A binder for this site on the heme-degrading monooxygenase HmoA from Longispora fulva faces a mixed chemical problem. The surface is mostly helical, with acidic and basic side chains lying beside small hydrophobic patches. Polar groups buried there need partners to replace water, while nonpolar ones need a close fit.

Target sequence: MDEFVRLFRDEFAPAIQKTAGFAQSFLTRDGDSFIAMTVFASKEDIEADEAKFKSRIGQAVDLLTGPPQSSIREVVVHLG

Starting nanobody (VHH): QVQLQESGGGLVQAGGSLRLSCAASGITLGSYNMAWYRQTPGKQRERIAIIYSTGFTYYVDSVKGRFTISRDDAKNTMYLQMNSLIPEDTAVYYCNLREPSYYTPEHFWGRGTQVTVSS

Predicted starting complex, target first:
């Protein structure tokens, strides 16, 4: 658990921040259940990041209980 | 044919140091996640240290600050430097390679080397 947070913070997050179209990223948890949310400027930017996303998941695969579920959604309201 | 061979184990006094080596043949280490596990009789094998293919390292609390995992790409070898050893570190130590794959990562094990820490 601590391992995944540190892996995300120290390896994944710096790489994600350099990606074209990057806006924000959050790693959230409820106990041992994690949701990562990364916001890009466009859907095309998300699709261009797909290979790197799979590579990052491959690094962490032994920390997961199964393949992560992912989806693409549009941000329709953002406050803050 | 992939083979992993551990060496450097043995008997050491409490407070002493050992350096374990894991030499690989049939595979190039740099693209794999690499780890050390240890096992005592009657218990499950536990991972104590990992070095990811990116260079990121992680240690379980019981060895953190005392053990250091590293690799030497020129020698195709991984190491575990073990300092401030205590009798509780007595175990068979195994090296492990894991492919950083999205689905079913391929992995390889060494045969193990005994470390015995006397009080």
């Amino acid at each position: 658990m601590d391992e995944f947070v540190r892996l995300f913070r120290d390896e994944f997050a710096p790489a994600i921040q350099k990606t074209a179209g990057f806006a924000q990223s959050f790693l959230t948890r409820d106990g041992d259940s994690f949701i990562a949310m990364t916001v890009f400027a466009s859907k095309e930017d998300i699709e261009a990041d797909e290979a790197k996303f799979k590579s990052r998941i491959g690094q962490a695969v032994d920390l997961l209980t199964g393949p992560p579920q992912s989806s693409i959604r549009e941000v329709v309201v953002h406050l803050g | 044919q992939v083979q992993l061979q551990e060496s450097g184990g043995g008997l050491v006094q409490a407070g002493g140091s050992l350096r374990l080596s894991c030499a690989a043949s049939g595979i190039t280490l740099g693209s794999y996640n690499m780890a050390w596990y240890r096992q005592t009789p009657g218990k499950q094998r536990e991972r104590i240290a990992i070095i990811y293919s990116t260079g990121f390292t992680y240690y379980v609390d019981s060895v953190k600050g005392r053990f250091t995992i590293s690799r030497d790409d020129a020698k195709n070898t991984m190491y575990l430097q073990m300092n401030s050893l205590i009798p509780e570190d007595t175990a068979v130590y195994y090296c492990n390679l894991r492919e950083p794959s999205y689905y079913t990562p391929e992995h390889f094990w060494g045969r193990g080397t005994q470390v015995t820490v006397s009080s």

Residues are numbered sequentially along each chain, without an antibody scheme, and all mutations are in the binder. Structures and outcomes are computed, not measured, with a model's score for the interface standing in for binding. Each variant is built on and compared with the current lead, initially the starting design.

## Variant 1: CDR1 and CDR3

What does Asn33Asp + Pro100Ser do?

Result: The variant is far inferior by the score, with no reliable pose. In the starting design, Asn33 hydrogen-bonds to target Gln59, including its backbone, and Pro100 packs against the same residue. Aspartate lacks the amide donor and serine offers less nonpolar surface, so either could be responsible.

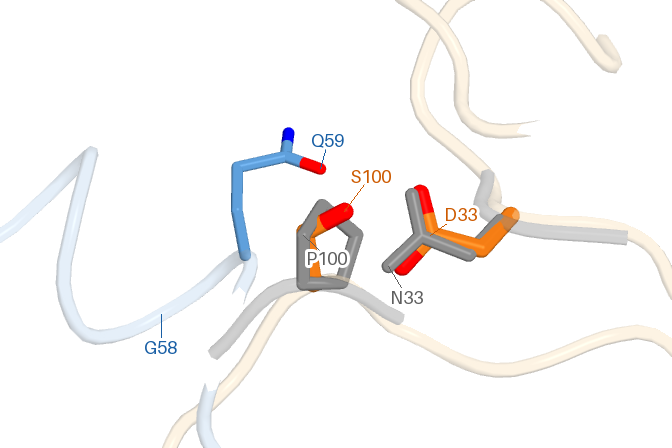
Asn33Asp + Pro100Ser overlaid on the earlier pose near target Gly58 and Gln59, with old side chains gray, new ones orange and target residues blue. Dashes in these pictures mark polar contacts in a single prediction; the text goes by what most predictions agree on, which may be fewer bonds.

## Variant 2: position 100

How does Pro100Val fare in CDR3?

Result: It is superior by the score and becomes the current lead. Valine keeps proline's packing against target Gln59 and adds Gly58. Glycine leaves the helix surface exposed, and a compact, branched side chain plausibly covers it well.

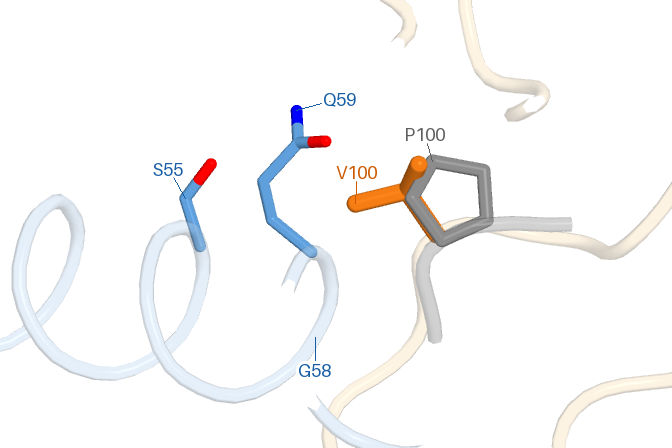
Pro100Val beside target Ser55, Gly58 and Gln59.

## Variant 3: CDR2 and CDR3

What follows from Tyr58Trp + Ser101Arg?

Result: The pair is expected to hurt binding greatly, and no dependable pose emerges. Binder Tyr58 rests on target Glu3 and Arg6, while Ser101 only grazes target Gly58 and Val61. Both replacements are larger, so crowding at either spot is possible.

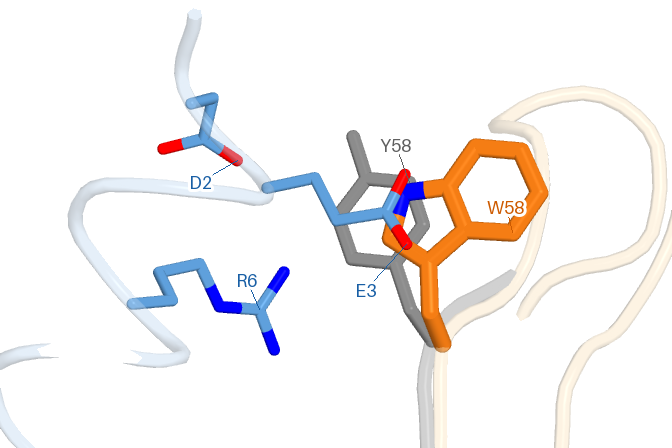
Tyr58Trp overlaid on the earlier pose near target Asp2, Glu3 and Arg6.

## Variant 4: position 33

What is the effect of Asn33Gly in CDR1?

Result: By the score it is far inferior, and its placement is uncertain. Glycine removes the side chain that hydrogen-bonds to the backbone of target Gln59 and makes the loop more flexible. Together with variant 1, this suggests that the amide helps position the binder.

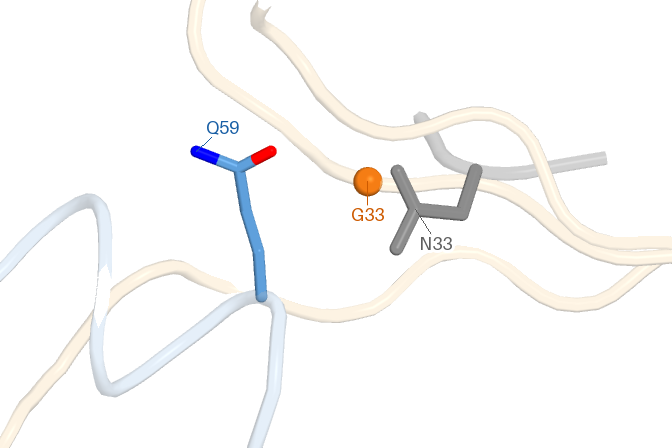
Asn33Gly beside target Gln59.

## Variant 5: position 54

Does Thr54Arg in CDR2 help or hurt?

Result: It is expected to hurt severely, leaving no trustworthy pose. Binder Thr54 hydrogen-bonds to target Glu11, so arginine might seem to offer a salt bridge. Its long, charged side chain may simply not fit there.

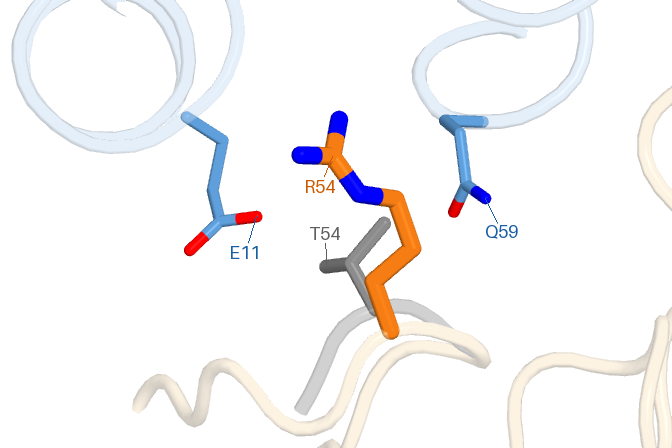
Thr54Arg overlaid on the earlier pose near target Glu11 and Gln59.

## Variant 6: position 104

What happens with Thr104Pro in CDR3?

Result: The variant is far inferior by the score and cannot be placed with confidence. Binder Thr104 has no lasting contact with the target, so contacts do not explain this. A proline directly before Pro105 may restrict the loop to an unsuitable shape.

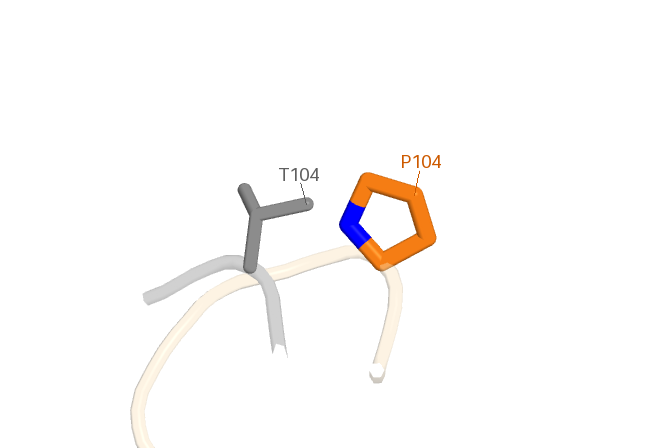
Thr104Pro overlaid on the earlier pose, with no target residue near enough to draw.

## Variant 7: two aromatic positions

How does Phe56Ile + Tyr102Ser compare?

Result: It is expected to hurt binding badly, and the pose becomes unreliable. In the current lead, CDR2's Phe56 lies across target Arg6, Leu7, Asp10 and Glu11, and CDR3's Tyr102 meets target Lys54 and Ile57. Rings can cover the carbon stems of charged residues as well as hydrophobic side chains. Two are lost together, so their shares cannot be separated.

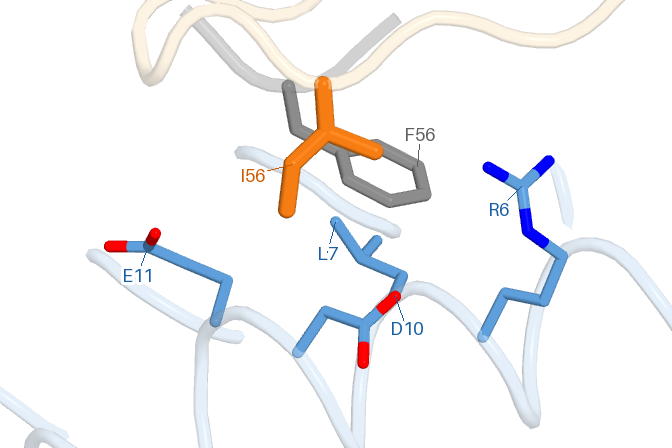
Phe56Ile beside target Arg6, Leu7, Asp10 and Glu11.

## Variant 8: position 58

What does Tyr58Lys do in CDR2?

Result: The score marks it as far inferior, with no credible pose. Lysine could in principle pair with target Glu3, but it gives up the ring that packs on Glu3 and Arg6. It also brings positive charge near Arg6, which already has binder Lys64 close by.

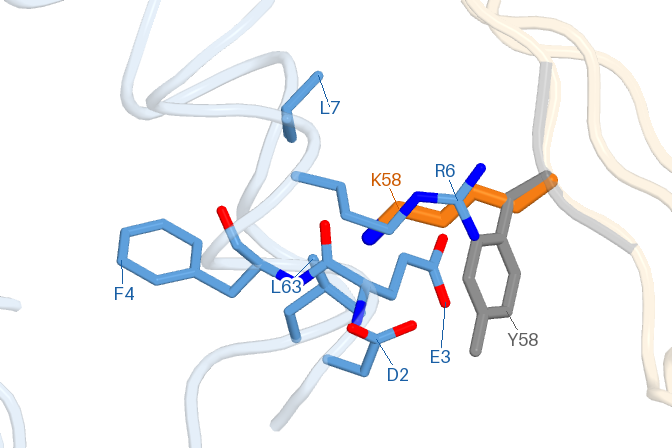
Tyr58Lys overlaid on the earlier pose near target Asp2, Glu3, Phe4, Arg6, Leu7 and Leu63.

## Variant 9: positions 54 and 57

What comes of Thr54Ile + Thr57Ile in CDR2?

Result: The pair is expected to help, and the current lead now carries both. Binder Ile54 trades the hydrogen bond to target Glu11 for packing on Glu11 and Gln59. Binder position 57, previously without steady contact, now brushes target Arg6, while Phe56 stops packing on target Asp10. Moderate nonpolar bulk at 54 could suit the carbon stems there better than arginine does, but neither mutation is tested alone.

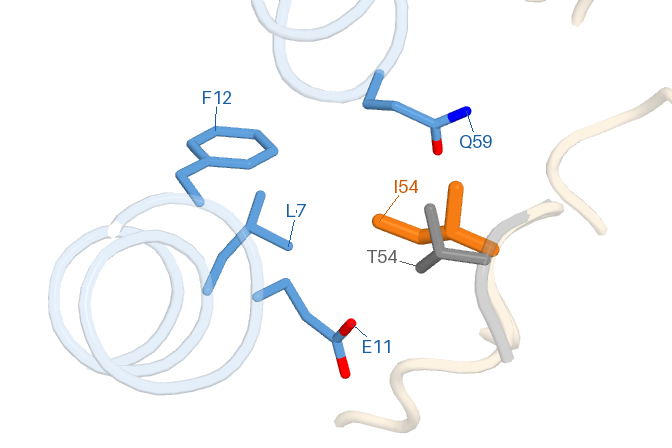
Thr54Ile beside target Leu7, Glu11, Phe12 and Gln59.

## Variant 10: position 107

How does His107Thr fare in CDR3?

Result: It is about level by the score and is not kept. Histidine's faint contact with target Asp62 disappears, as do binder Arg98's hydrogen bonds to the backbone of target Gly58 and Gln59. Those particular contacts appear dispensable in this setting.

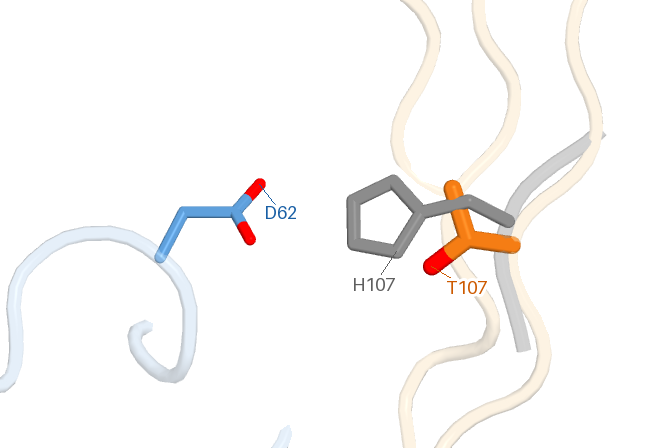
His107Thr beside target Asp62.

## Variant 11: positions 58 and 98

What is the effect of Tyr58Arg + Arg98Asn?

Result: Predicted binding is hurt greatly, and no convincing pose remains. Binder position 58 loses its ring against target Glu3 and again turns positive. CDR3's Arg98 ordinarily forms a salt bridge with target Asp62, packs on Val61 and Asp62, and bonds to the helix backbone. Short, neutral asparagine cannot do all that, though either mutation could explain the drop.

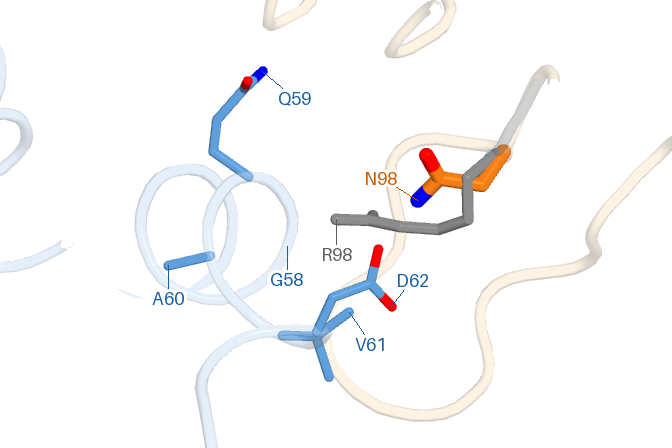
Arg98Asn overlaid on the earlier pose near target Gly58, Gln59, Ala60, Val61 and Asp62.

## Variant 12: positions 58 and 104

What does Tyr58Phe + Thr104Tyr do?

Result: The score is essentially unchanged, so the current lead stays. Binder Phe58 packs on target Glu3 and also Arg6, suggesting that a six-membered ring serves without the hydroxyl. Binder Tyr104, like threonine, makes no steady contact. Tolerance of this bulk fits the idea that proline's trouble lies in the backbone.

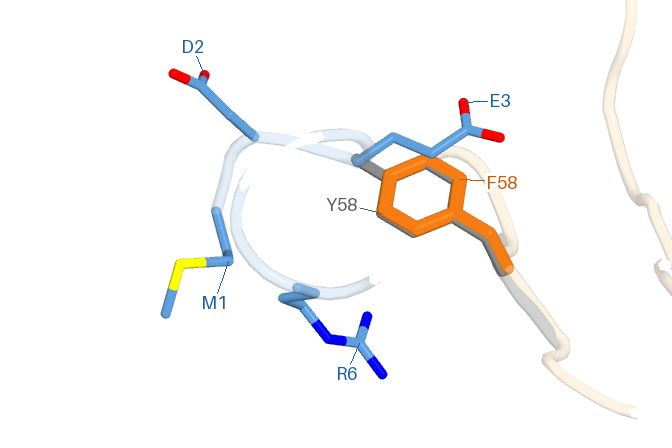
Tyr58Phe beside target Met1, Asp2, Glu3 and Arg6.

## Variant 13: positions 50 and 56

How does Ile50Val + Phe56Asp in CDR2 compare?

Result: This variant is far inferior by the score and lacks a reliable pose. Binder Ile50 only skims target Glu3, whereas Phe56 covers target Arg6, Leu7 and Glu11. Swapping that ring for a negative charge near Asp10 and Glu11 is the likelier cause, although it is not isolated.

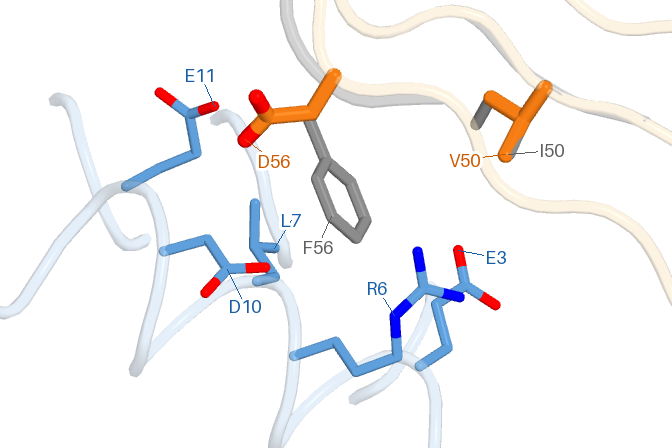
Ile50Val + Phe56Asp overlaid on the earlier pose near target Glu3, Arg6, Leu7, Asp10 and Glu11.

## Variant 14: positions 100 and 102

What follows from Val100Leu + Tyr102Phe in CDR3?

Result: The pair is expected to hurt. Leucine still packs on target Gly58 and Gln59, but where Tyr102 meets target Lys54, Ile57 and Pro68, phenylalanine keeps only Ile57. Binder Tyr103 also loses its hydrogen bond to target Lys54. The longer leucine or the missing hydroxyl may shift the loop.

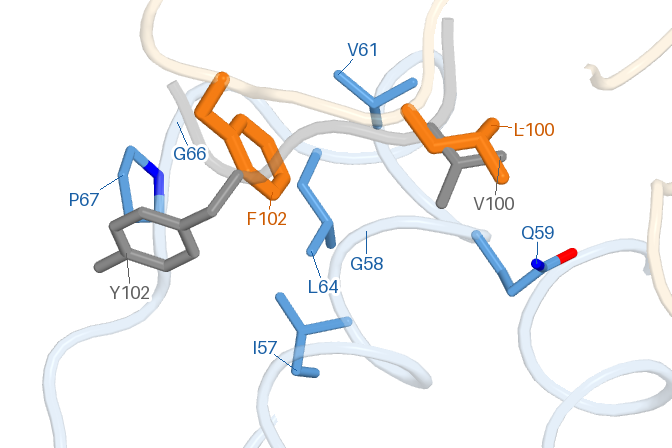
Val100Leu + Tyr102Phe, with the old binder overlaid on the new pose, near target Ile57, Gly58, Gln59, Val61, Leu64, Gly66 and Pro67.

## Variant 15: positions 29 and 99

What happens with Leu29Ser + Glu99Thr, in CDR1 and CDR3?

Result: It is superior by the score, and both mutations join the current lead. Neither position touches the target steadily, before or after. Elsewhere, binder Tyr103 gains packing on target Lys54, and His107 gains a hydrogen bond to target Asp62. The benefit is probably indirect, perhaps through loop shape or removal of a negative charge, and cannot be assigned to one mutation.

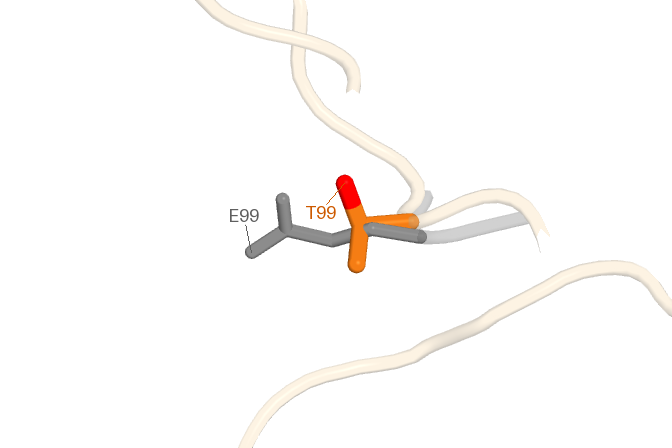
Glu99Thr, with no target residue near enough to draw.

## Variant 16: positions 98 and 102

What does Arg98Asn + Tyr102Ser do in CDR3?

Result: The variant is expected to hurt binding greatly. Binder Asn98 hydrogen-bonds to target Asp62 but loses arginine's salt bridge, packing and backbone bonds. Ser102 merely grazes target Gly58 and Val61, abandoning Lys54, Ile57 and Pro68, and binder Tyr103 lets go of Lys54. An extra hydrogen bond from binder Asn33 to target Gln59 apparently cannot offset these combined losses.

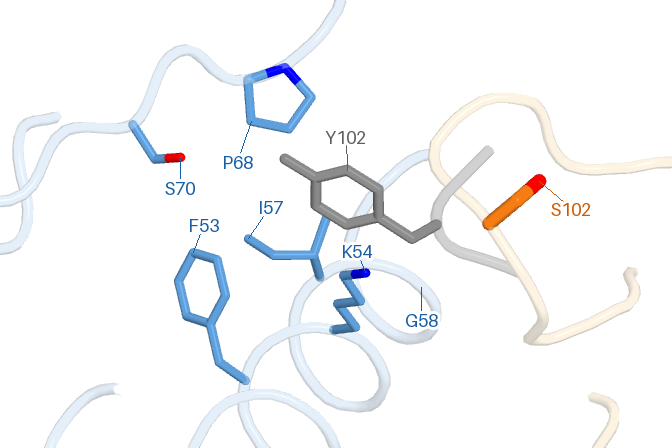
Tyr102Ser beside target Phe53, Lys54, Ile57, Gly58, Pro68 and Ser70.

## What the target wants

The best design is variant 15, carrying Leu29Ser + Thr54Ile + Thr57Ile + Glu99Thr + Pro100Val. It is far superior to the start by the score, and its predicted interface is moderately confident.

Final sequence: QVQLQESGGGLVQAGGSLRLSCAASGITSGSYNMAWYRQTPGKQRERIAIIYSIGFIYYVDSVKGRFTISRDDAKNTMYLQMNSLIPEDTAVYYCNLRTVSYYTPEHFWGRGTQVTVSS

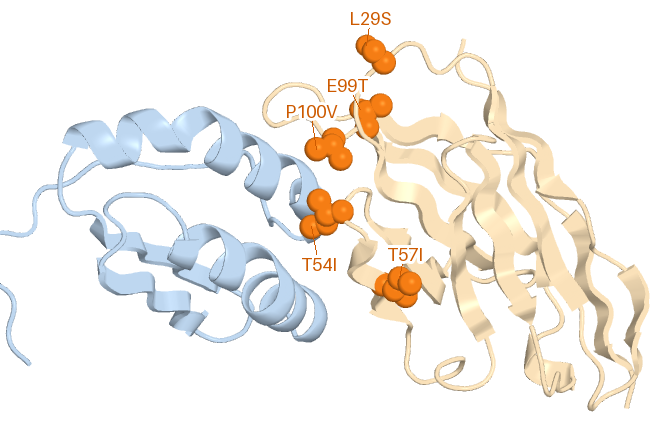
The whole final complex, with the target pale blue, the binder pale orange and side chains that differ from the start as orange spheres.

Along the target's first helix, the predictions favor aromatic cover: binder Phe56 over Arg6, Leu7 and Glu11, and tyrosine or phenylalanine at binder position 58 against Glu3. Binder Arg47 and Tyr52 also make polar contacts with Glu3, though neither is varied.

Around target Gln59, they favor an amide at binder position 33 and compact, branched nonpolar side chains at 100 and probably 54. Further along CDR3, they favor Arg98 against target Asp62 and Tyr102 over target Lys54, Ile57 and Pro68, supported by binder Tyr103 and His107. The evidence for positions 56, 98 and 102 comes only from paired mutations.

The predictions argue against glycine at binder position 33, arginine at 54, positive charge at 58 and proline at 104, and against shrinking the side chains at 56, 98 and 102. On this charged surface, they favor keeping close packing over adding a charge simply because an opposite one lies nearby.